# Editing a nanobody against a Thermincola monooxygenase

The surface this nanobody covers combines a helical patch, rich in lysine and arginine and dotted with hydrophobic side chains, with a neighbouring loop and strand. It belongs to the target, an antibiotic biosynthesis monooxygenase from Thermincola.

Target sequence: MIISIGRLVFKPGMEAKGLETVFENSALGAEQKGCLEATVLQNLDNPAEVLLISKWQDQVSYSNAITNLKRDPKARRLFLKVLPQLEKQPTYASYKILPT

Starting nanobody: EVQLVESGGGLVQPGGSLRLSCAASGVTSRVLLMGWFRQAPGKGREFVATHEVVKGGYRTNYADSVKGRFTISRDNAGNSVYLQMNSLRAEDTAVYYCLFMLDTDSVRPTDWTYWGQGTQVTVSS

A model of the two together, with the target as the first chain:
């Protein structure tokens, strides 16, 4: 299982509209095969910062989901809607869960 | 490395026309979407037009404010996108940016989303 963490920073004043767009984007991701969980977090000290946390069965299912979304016109338009709301390009990283 | 260069901006009177061009270099993947956005002084960047791959062909989309006046097109090779702007109005004054989205295998948006540097369009009498 893997965790994807996307970090978004909205422009000042765009936080509420940005969250609306992010919720729509997260719903599309959650529909993808191999998505186990999807959660949106907001930084309590900086409400403009949001984390998109999703859990995936494996790296292949995550890579396939991103490929499917890029090729989906609905997902592309939603991605284009969020870009102007951001202070900077979003960052994404994937993590494996280490045994404890 | 992928680079986008816009051209064709300038000063024009209301009712006039301009044709913007955006040339891409370093593209080695299929282009899923080509588009134009604009940013007026003191405003956010807004959608203008897109030309995108869809099942069974291509689709164009336009902002309501430009429908019937602006036409997006591409060259046959798919490495250039154009915006024909007719019946220009003062509210069309902005920096115009082109955007390409590529069909890569990367999960990182910076590896498949590219912007040009912008070209200024000024509509003034």
């Amino acid at each position: 299982m893997i965790i994807s963490i996307g970090r978004l920073v909205f422009k000042p004043g765009m936080e509420a509209k940005g969250l609306e767009t992010v919720f729509e984007n997260s719903a599309l991701g959650a529909e993808q095969k191999g998505c186990l969980e999807a959660t949106v977090l907001q930084n309590l000290d900086n409400p403009a910062e949001v984390l998109l946390i999703s859990k995936w069965q494996d790296q292949v299912s995550y890579s396939n989901a991103i490929t499917n979304l890029k090729r989906d016109p609905k997902a592309r338009r939603l991605f284009l809607k969020v870009l102007p709301q951001l202070e900077k390009q979003p960052t994404y990283a994937s993590y494996k869960i280490l045994p404890t | 490395e992928v680079q986008l260069v816009e051209s064709g901006g300038g000063l024009v009177q209301p009712g006039g026309s301009l044709r913007l061009s955006c040339a891409a270099s370093g593209v080695t993947s299929r282009v899923l979407l080509m588009g134009w956005f604009r940013q007026a002084p003191g405003k956010g960047r807004e959608f203008v037009a897109t030309h995108e791959v869809v099942k069974g062909g291509y689709r164009t989309n336009y902002a309501d404010s430009v429908k019937g006046r602006f036409t997006i097109s591409r060259d046959n090779a798919g490495n250039s996108v154009y915006l024909q702007m007719n019946s220009l109005r003062a509210e069309d004054t902005a920096v115009y940016y082109c955007l390409f989205m590529l069909d890569t295998d990367s999960v990182r948006p910076t590896d498949w989303t590219y912007w040009g540097q912008g070209t200024q369009v000024t509509v003034s009498s």

All structures and binding effects here are computed, not measured. Numbering is sequential along each chain. Each round edits the parent sequence, the best nanobody so far, and its edits carry forward only if the variant ranks higher.

## E52D/L99M/M101F

What does a shorter acid in CDR2 do alongside hydrophobic swaps in CDR3?

Computed binding goes up, and this becomes the parent sequence. D52 keeps the salt bridge to target R76 but drops the one to R77. M99 settles against target L80, which L99 only grazed, while F101 stays on R76 and F79 and trades L80 for K70. The nanobody's D103 also gains a salt bridge to K70. Closer packing may help, though no edit is isolated.

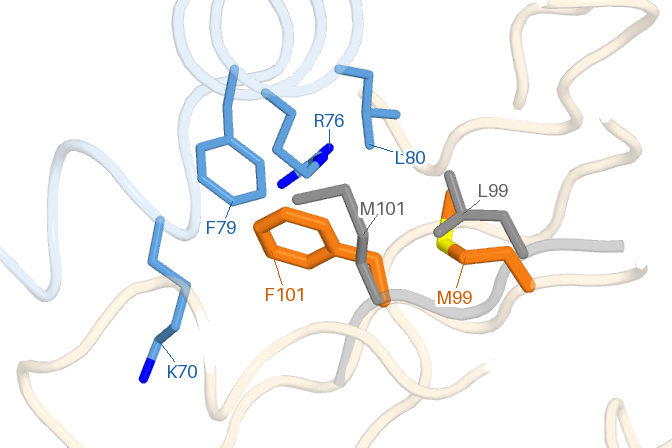
M101F and L99M near target K70, R76, F79 and L80, with old side chains gray, new ones orange and target residues blue. These views use one predicted model apiece and draw its polar contacts as dashes; the discussion ignores those that don't recur across predictions.

## V54I/R108Y

How does the nanobody fare with isoleucine in CDR2 and tyrosine in CDR3?

It is predicted to bind more tightly, and both edits join the parent sequence. I54 rests on target P73, as valine did. Where R108 hardly reached target Y92, Y108 lies against Y92 and A93 and hydrogen-bonds to S94, including its backbone. That grip on the strand is the likelier source of the gain.

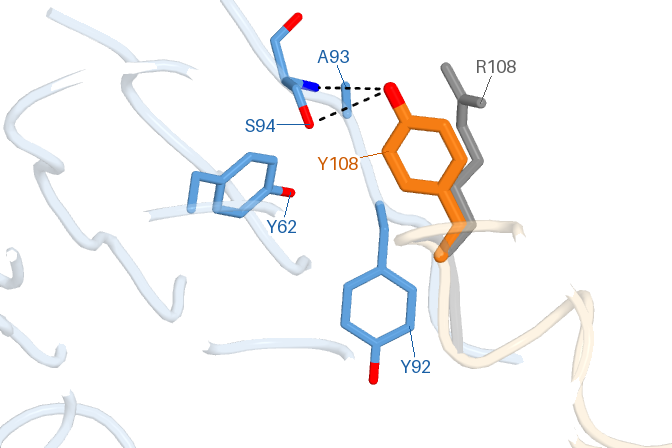
R108Y beside target Y92, A93 and S94.

## V53Y/F101A/D103E

What follows from enlarging 53, shrinking 101 and lengthening 103?

Computed binding drops sharply, and no reliable pose emerges. In the parent sequence, V53 makes a backbone hydrogen bond to target R76, F101 sits among K70, R76 and F79, and D103 pairs with K70 and R71. Alanine may leave a hollow, but any of the edits could be responsible.

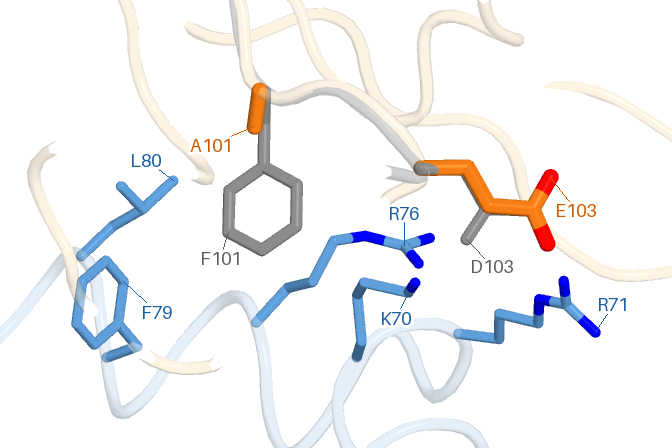
D103E and F101A overlaid on the parent pose, near target K70, R71, R76 and F79.

## L32I/Y108F/P109L

Is there an effect when CDR1 and CDR3 take different hydrophobic residues?

The variant ranks far lower, and its placement is uncertain. The parent's L32 leans on target K70, R71 and R76, and its P109 on F79 and Y92. Phenylalanine lacks Y108's hydroxyl, and losing proline may loosen the loop.

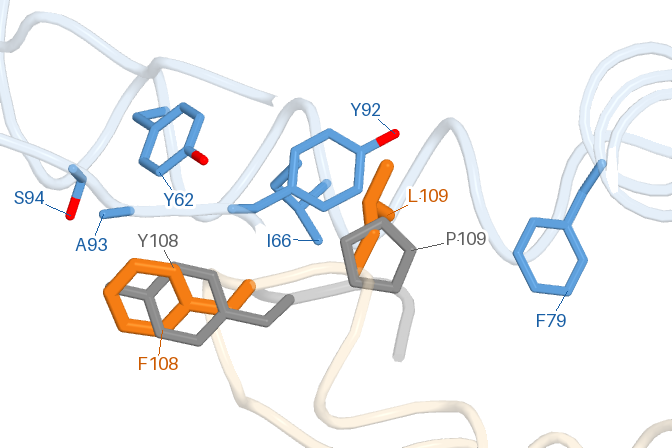
Y108F and P109L near target F79, Y92 and S94.

## D105N/P109R

What happens when CDR3 becomes more positive?

This is predicted to be very damaging. N105 only brushes target K70, like the aspartate, and R109 retains proline's contacts with F79 and Y92. However, neighbouring Y108 loses its hydrogen bonds to target S94. Proline may hold the loop in shape, and added positive charge may suit this basic surface poorly.

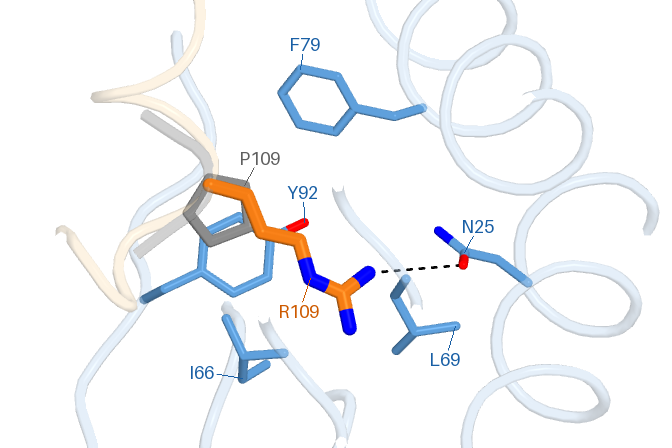
P109R near target F79 and Y92.

## D52Q/F101W/T104Y

How do a neutral 52 and larger CDR3 side chains compare?

They are predicted to weaken binding greatly, leaving no trustworthy pose. Glutamine cannot form D52's salt bridge with target R76. Tryptophan and tyrosine may crowd K70, which F101 touches and T104 holds through a backbone hydrogen bond.

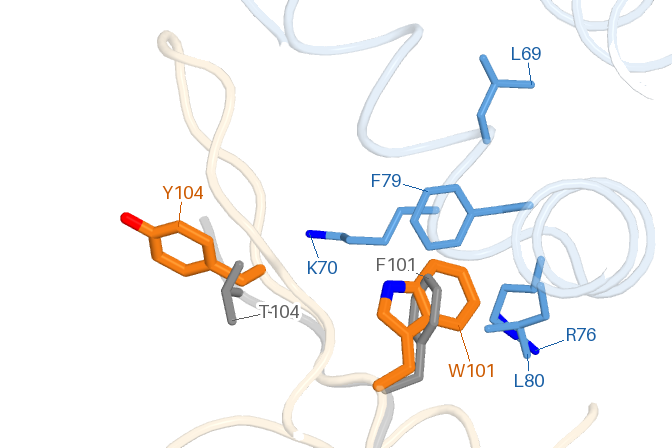
F101W and T104Y overlaid on the parent pose, near target K70, R76 and F79.

## D103L/T110D

What comes of moving an aspartate along CDR3?

Computed binding falls steeply. L103 still touches target K70 and R71 but cannot form D103's salt bridges. D110 largely withdraws from target Q89, P90 and Y92, where threonine nestled, and Y108 loses its bond to the S94 backbone. Net charge is unchanged, suggesting that the acid's placement matters.

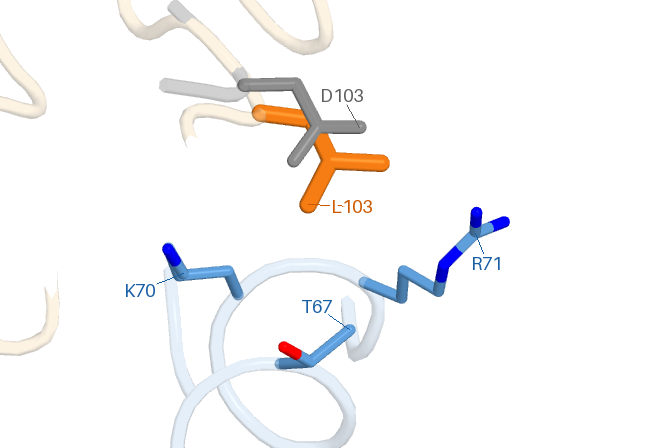
D103L beside target K70 and R71.

## L32I/L33F

How does CDR1 respond to replacing adjacent leucines?

The nanobody is predicted to bind much more weakly. I32 keeps target R76 but loses K70 and R71, while F33 adds R76 to leucine's contact with L80. The nanobody's D52 loses its salt bridge, and I54 and M99 leave target P73 and L80. The new shapes seem to displace their neighbours.

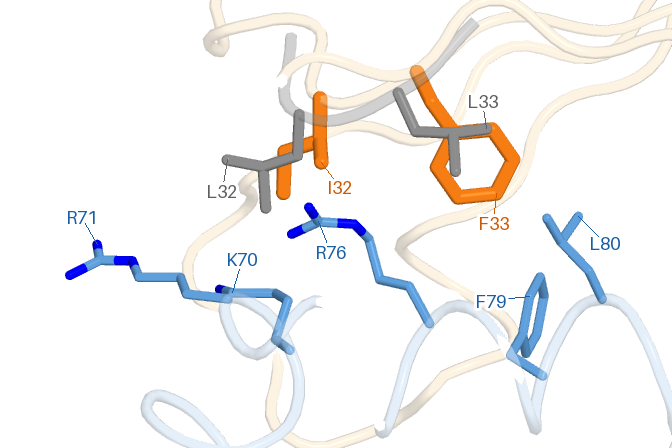
L32I and L33F near target K70, R71, R76 and L80.

## L33R/T50N/D52R

What do arginines at 33 and 52 do, with asparagine at 50?

The design ranks much lower, with no dependable pose. T50 had no lasting target contact, but L33 covered target L80 and D52 paired with R76. Repulsion from target R76 and R77 is a plausible cause.

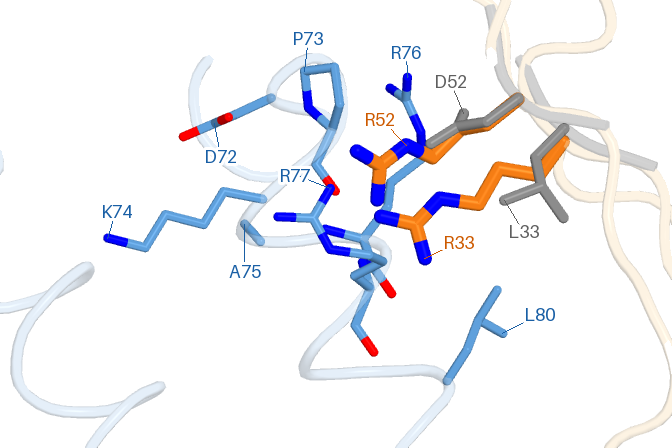
L33R and D52R overlaid on the parent pose, near target R76, R77 and L80.

## T50Y/Y108P

What if tyrosine appears at 50 and proline takes 108?

Computed binding goes down heavily. Y50 newly reaches target L80, but P108 only skims Y92 and gives up A93 and S94. The new contact apparently cannot repay the loss at the strand.

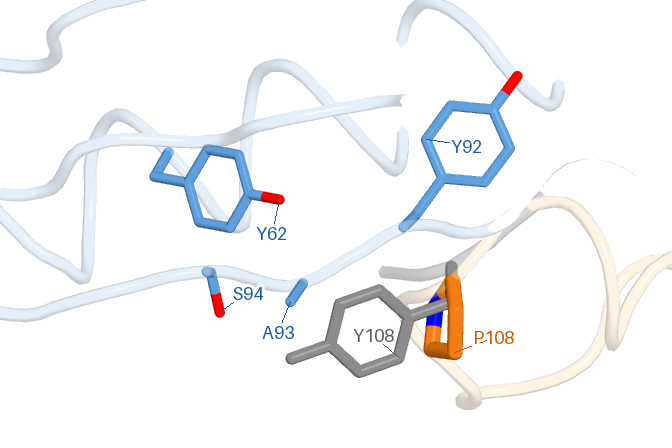
Y108P beside target Y92, A93 and S94.

## D52E/D105A/P109E

How does redistributing acids across CDR2 and CDR3 turn out?

It is predicted to be strongly damaging, and the pose is unresolved. E52 lengthens the partner of target R76, and A105 removes an acid at the fringe of K70. E109 replaces the proline against target F79 and Y92, probably an awkward place for a charge.

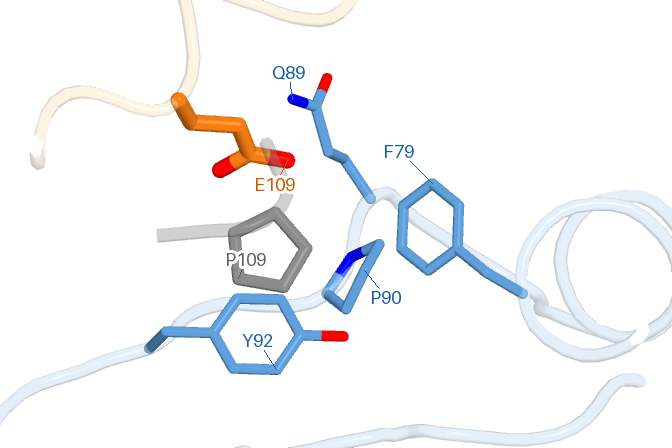
P109E overlaid on the parent pose, near target F79 and Y92.

## D52E/I54T/Y108R

What results from restoring the starting residues at 52 and 108, with threonine at 54?

The variant ranks lower. E52 bridges target R77 as well as R76 and touches P73, but T54 loses isoleucine's hold on P73, and R108 scarcely meets Y92. The extra salt bridge does not appear to offset these losses.

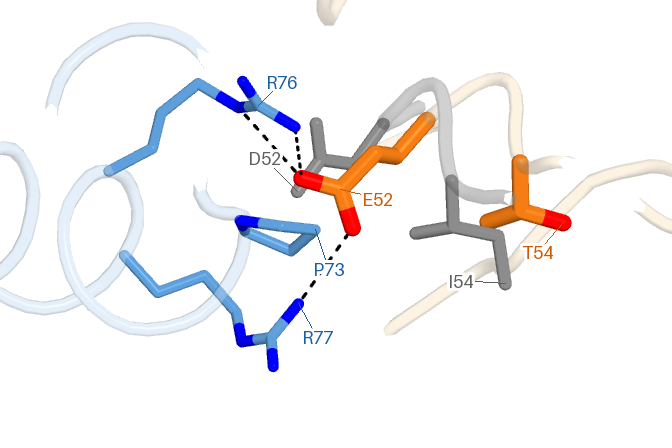
D52E and I54T near target P73, R76 and R77.

## T50M/Y108F

What changes with methionine at 50 and phenylalanine at 108?

The pair is predicted to weaken binding. M50 gains contact with target R77. F108 preserves the packing on Y92 and A93 but not the hydrogen bonds to S94, which suggests the hydroxyl contributes, although T50M could also matter.

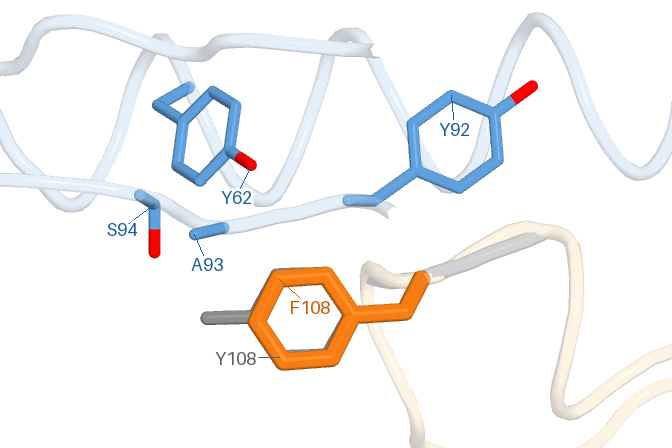
Y108F beside target Y92, A93 and S94.

## D52E/Y108R/T113S

How do the same reversions behave with serine at 113?

Computed binding declines markedly. E52 touches target P73 and bridges only R76, while the nanobody's I54 loses P73. R108 again lets go of the strand, and S113 merely grazes target F79, which threonine pressed against. The missing methyl group may add to the cost.

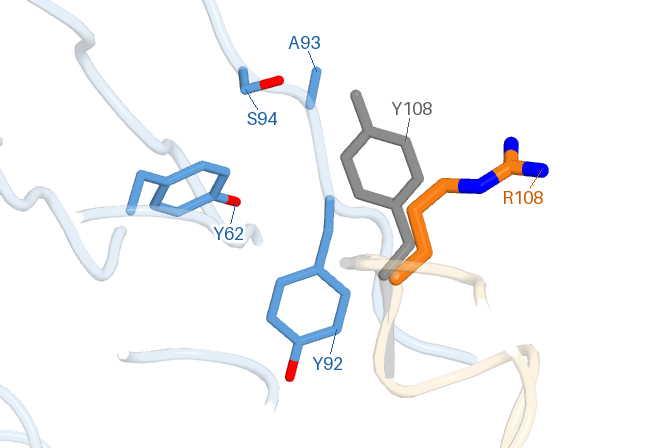
Y108R beside target Y92, A93 and S94.

## T104S/Y108L

What do smaller side chains at 104 and 108 do?

This nanobody is predicted to bind more weakly. S104 maintains the backbone hydrogen bond to target K70. L108 touches Y92 but loses A93 and S94, making it the likelier cause.

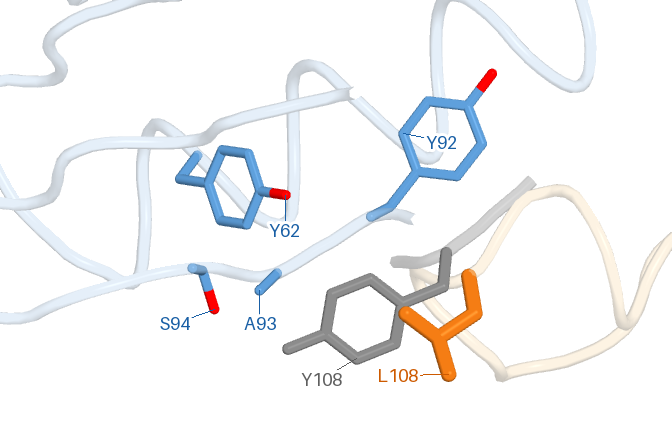
Y108L beside target Y92, A93 and S94.

## L32I/D52Y/V107F

What is the effect of rings at 52 and 107, with isoleucine at 32?

The design ranks far lower and has no credible placement. Y52 removes the charge facing target R76, and F107 may be too large where valine met Y62 and I66. L32I also accompanied earlier steep declines, though never alone.

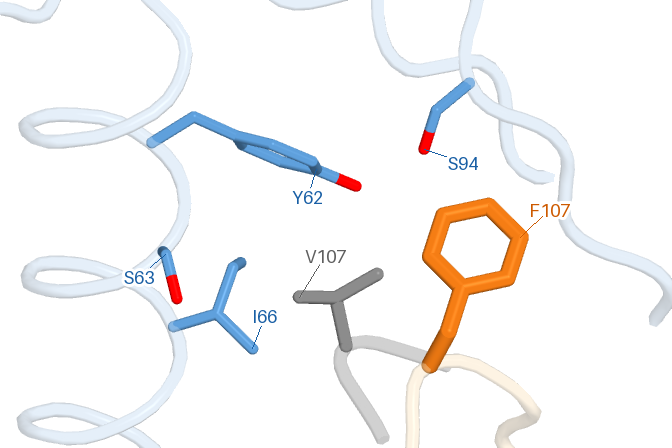
V107F overlaid on the parent pose, near target Y62 and I66.

## D52F/V107I

And phenylalanine at 52 with isoleucine at 107?

These are predicted to weaken binding severely, without a settled pose. I107 adds only a carbon beside target Y62 and I66, whereas F52 cannot form the R76 salt bridge. The lost acid is a natural suspect, but the effects cannot be separated.

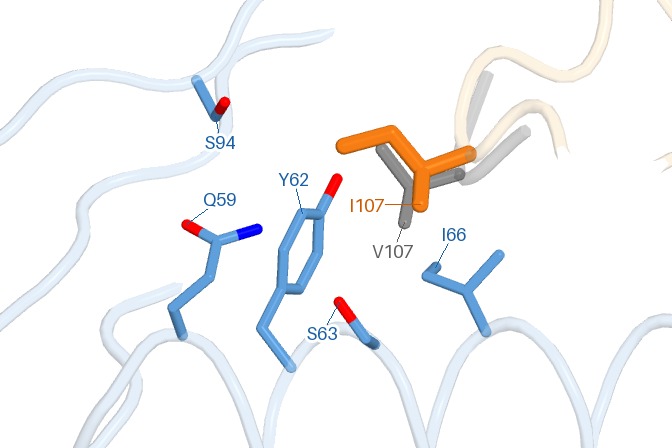
V107I near target Y62 and I66.

## What this target wants from a binder

The best design comes from round two. It carries E52D/V54I/L99M/M101F/R108Y and ranks far above the start, with a confidently predicted interface.

Final nanobody: EVQLVESGGGLVQPGGSLRLSCAASGVTSRVLLMGWFRQAPGKGREFVATHDVIKGGYRTNYADSVKGRFTISRDNAGNSVYLQMNSLRAEDTAVYYCMFFLDTDSVYPTDWTYWGQGTQVTVSS

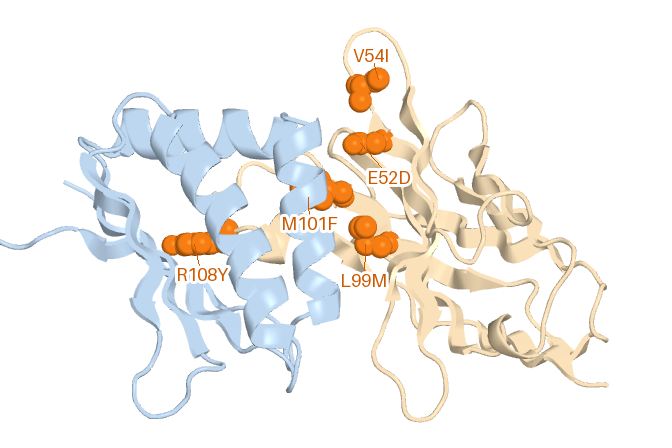
The final complex, with the target pale blue, the nanobody pale orange and side chains that differ from the start as orange spheres.

The predictions favor well-placed acids against the basic helices: nanobody D52 facing target R76, and D103 facing K70 and R71. Around them they favor fitted hydrophobic side chains, with L32 and F101 against target K70 and R76, L33 and M99 on L80, I54 on P73, and V107 on Y62 and I66.

At the strand, they favor tyrosine at 108, which both packs on target Y92 and A93 and hydrogen-bonds to S94. Beside it they favor proline at 109 and threonines at 110 and 113, covering target Y92 and F79.

They disfavor removing those acids, adding arginines near the basic patch, replacing Y108 or P109, and reshaping the CDR1 leucines. Since every round combines edits, these preferences for individual positions remain inferences.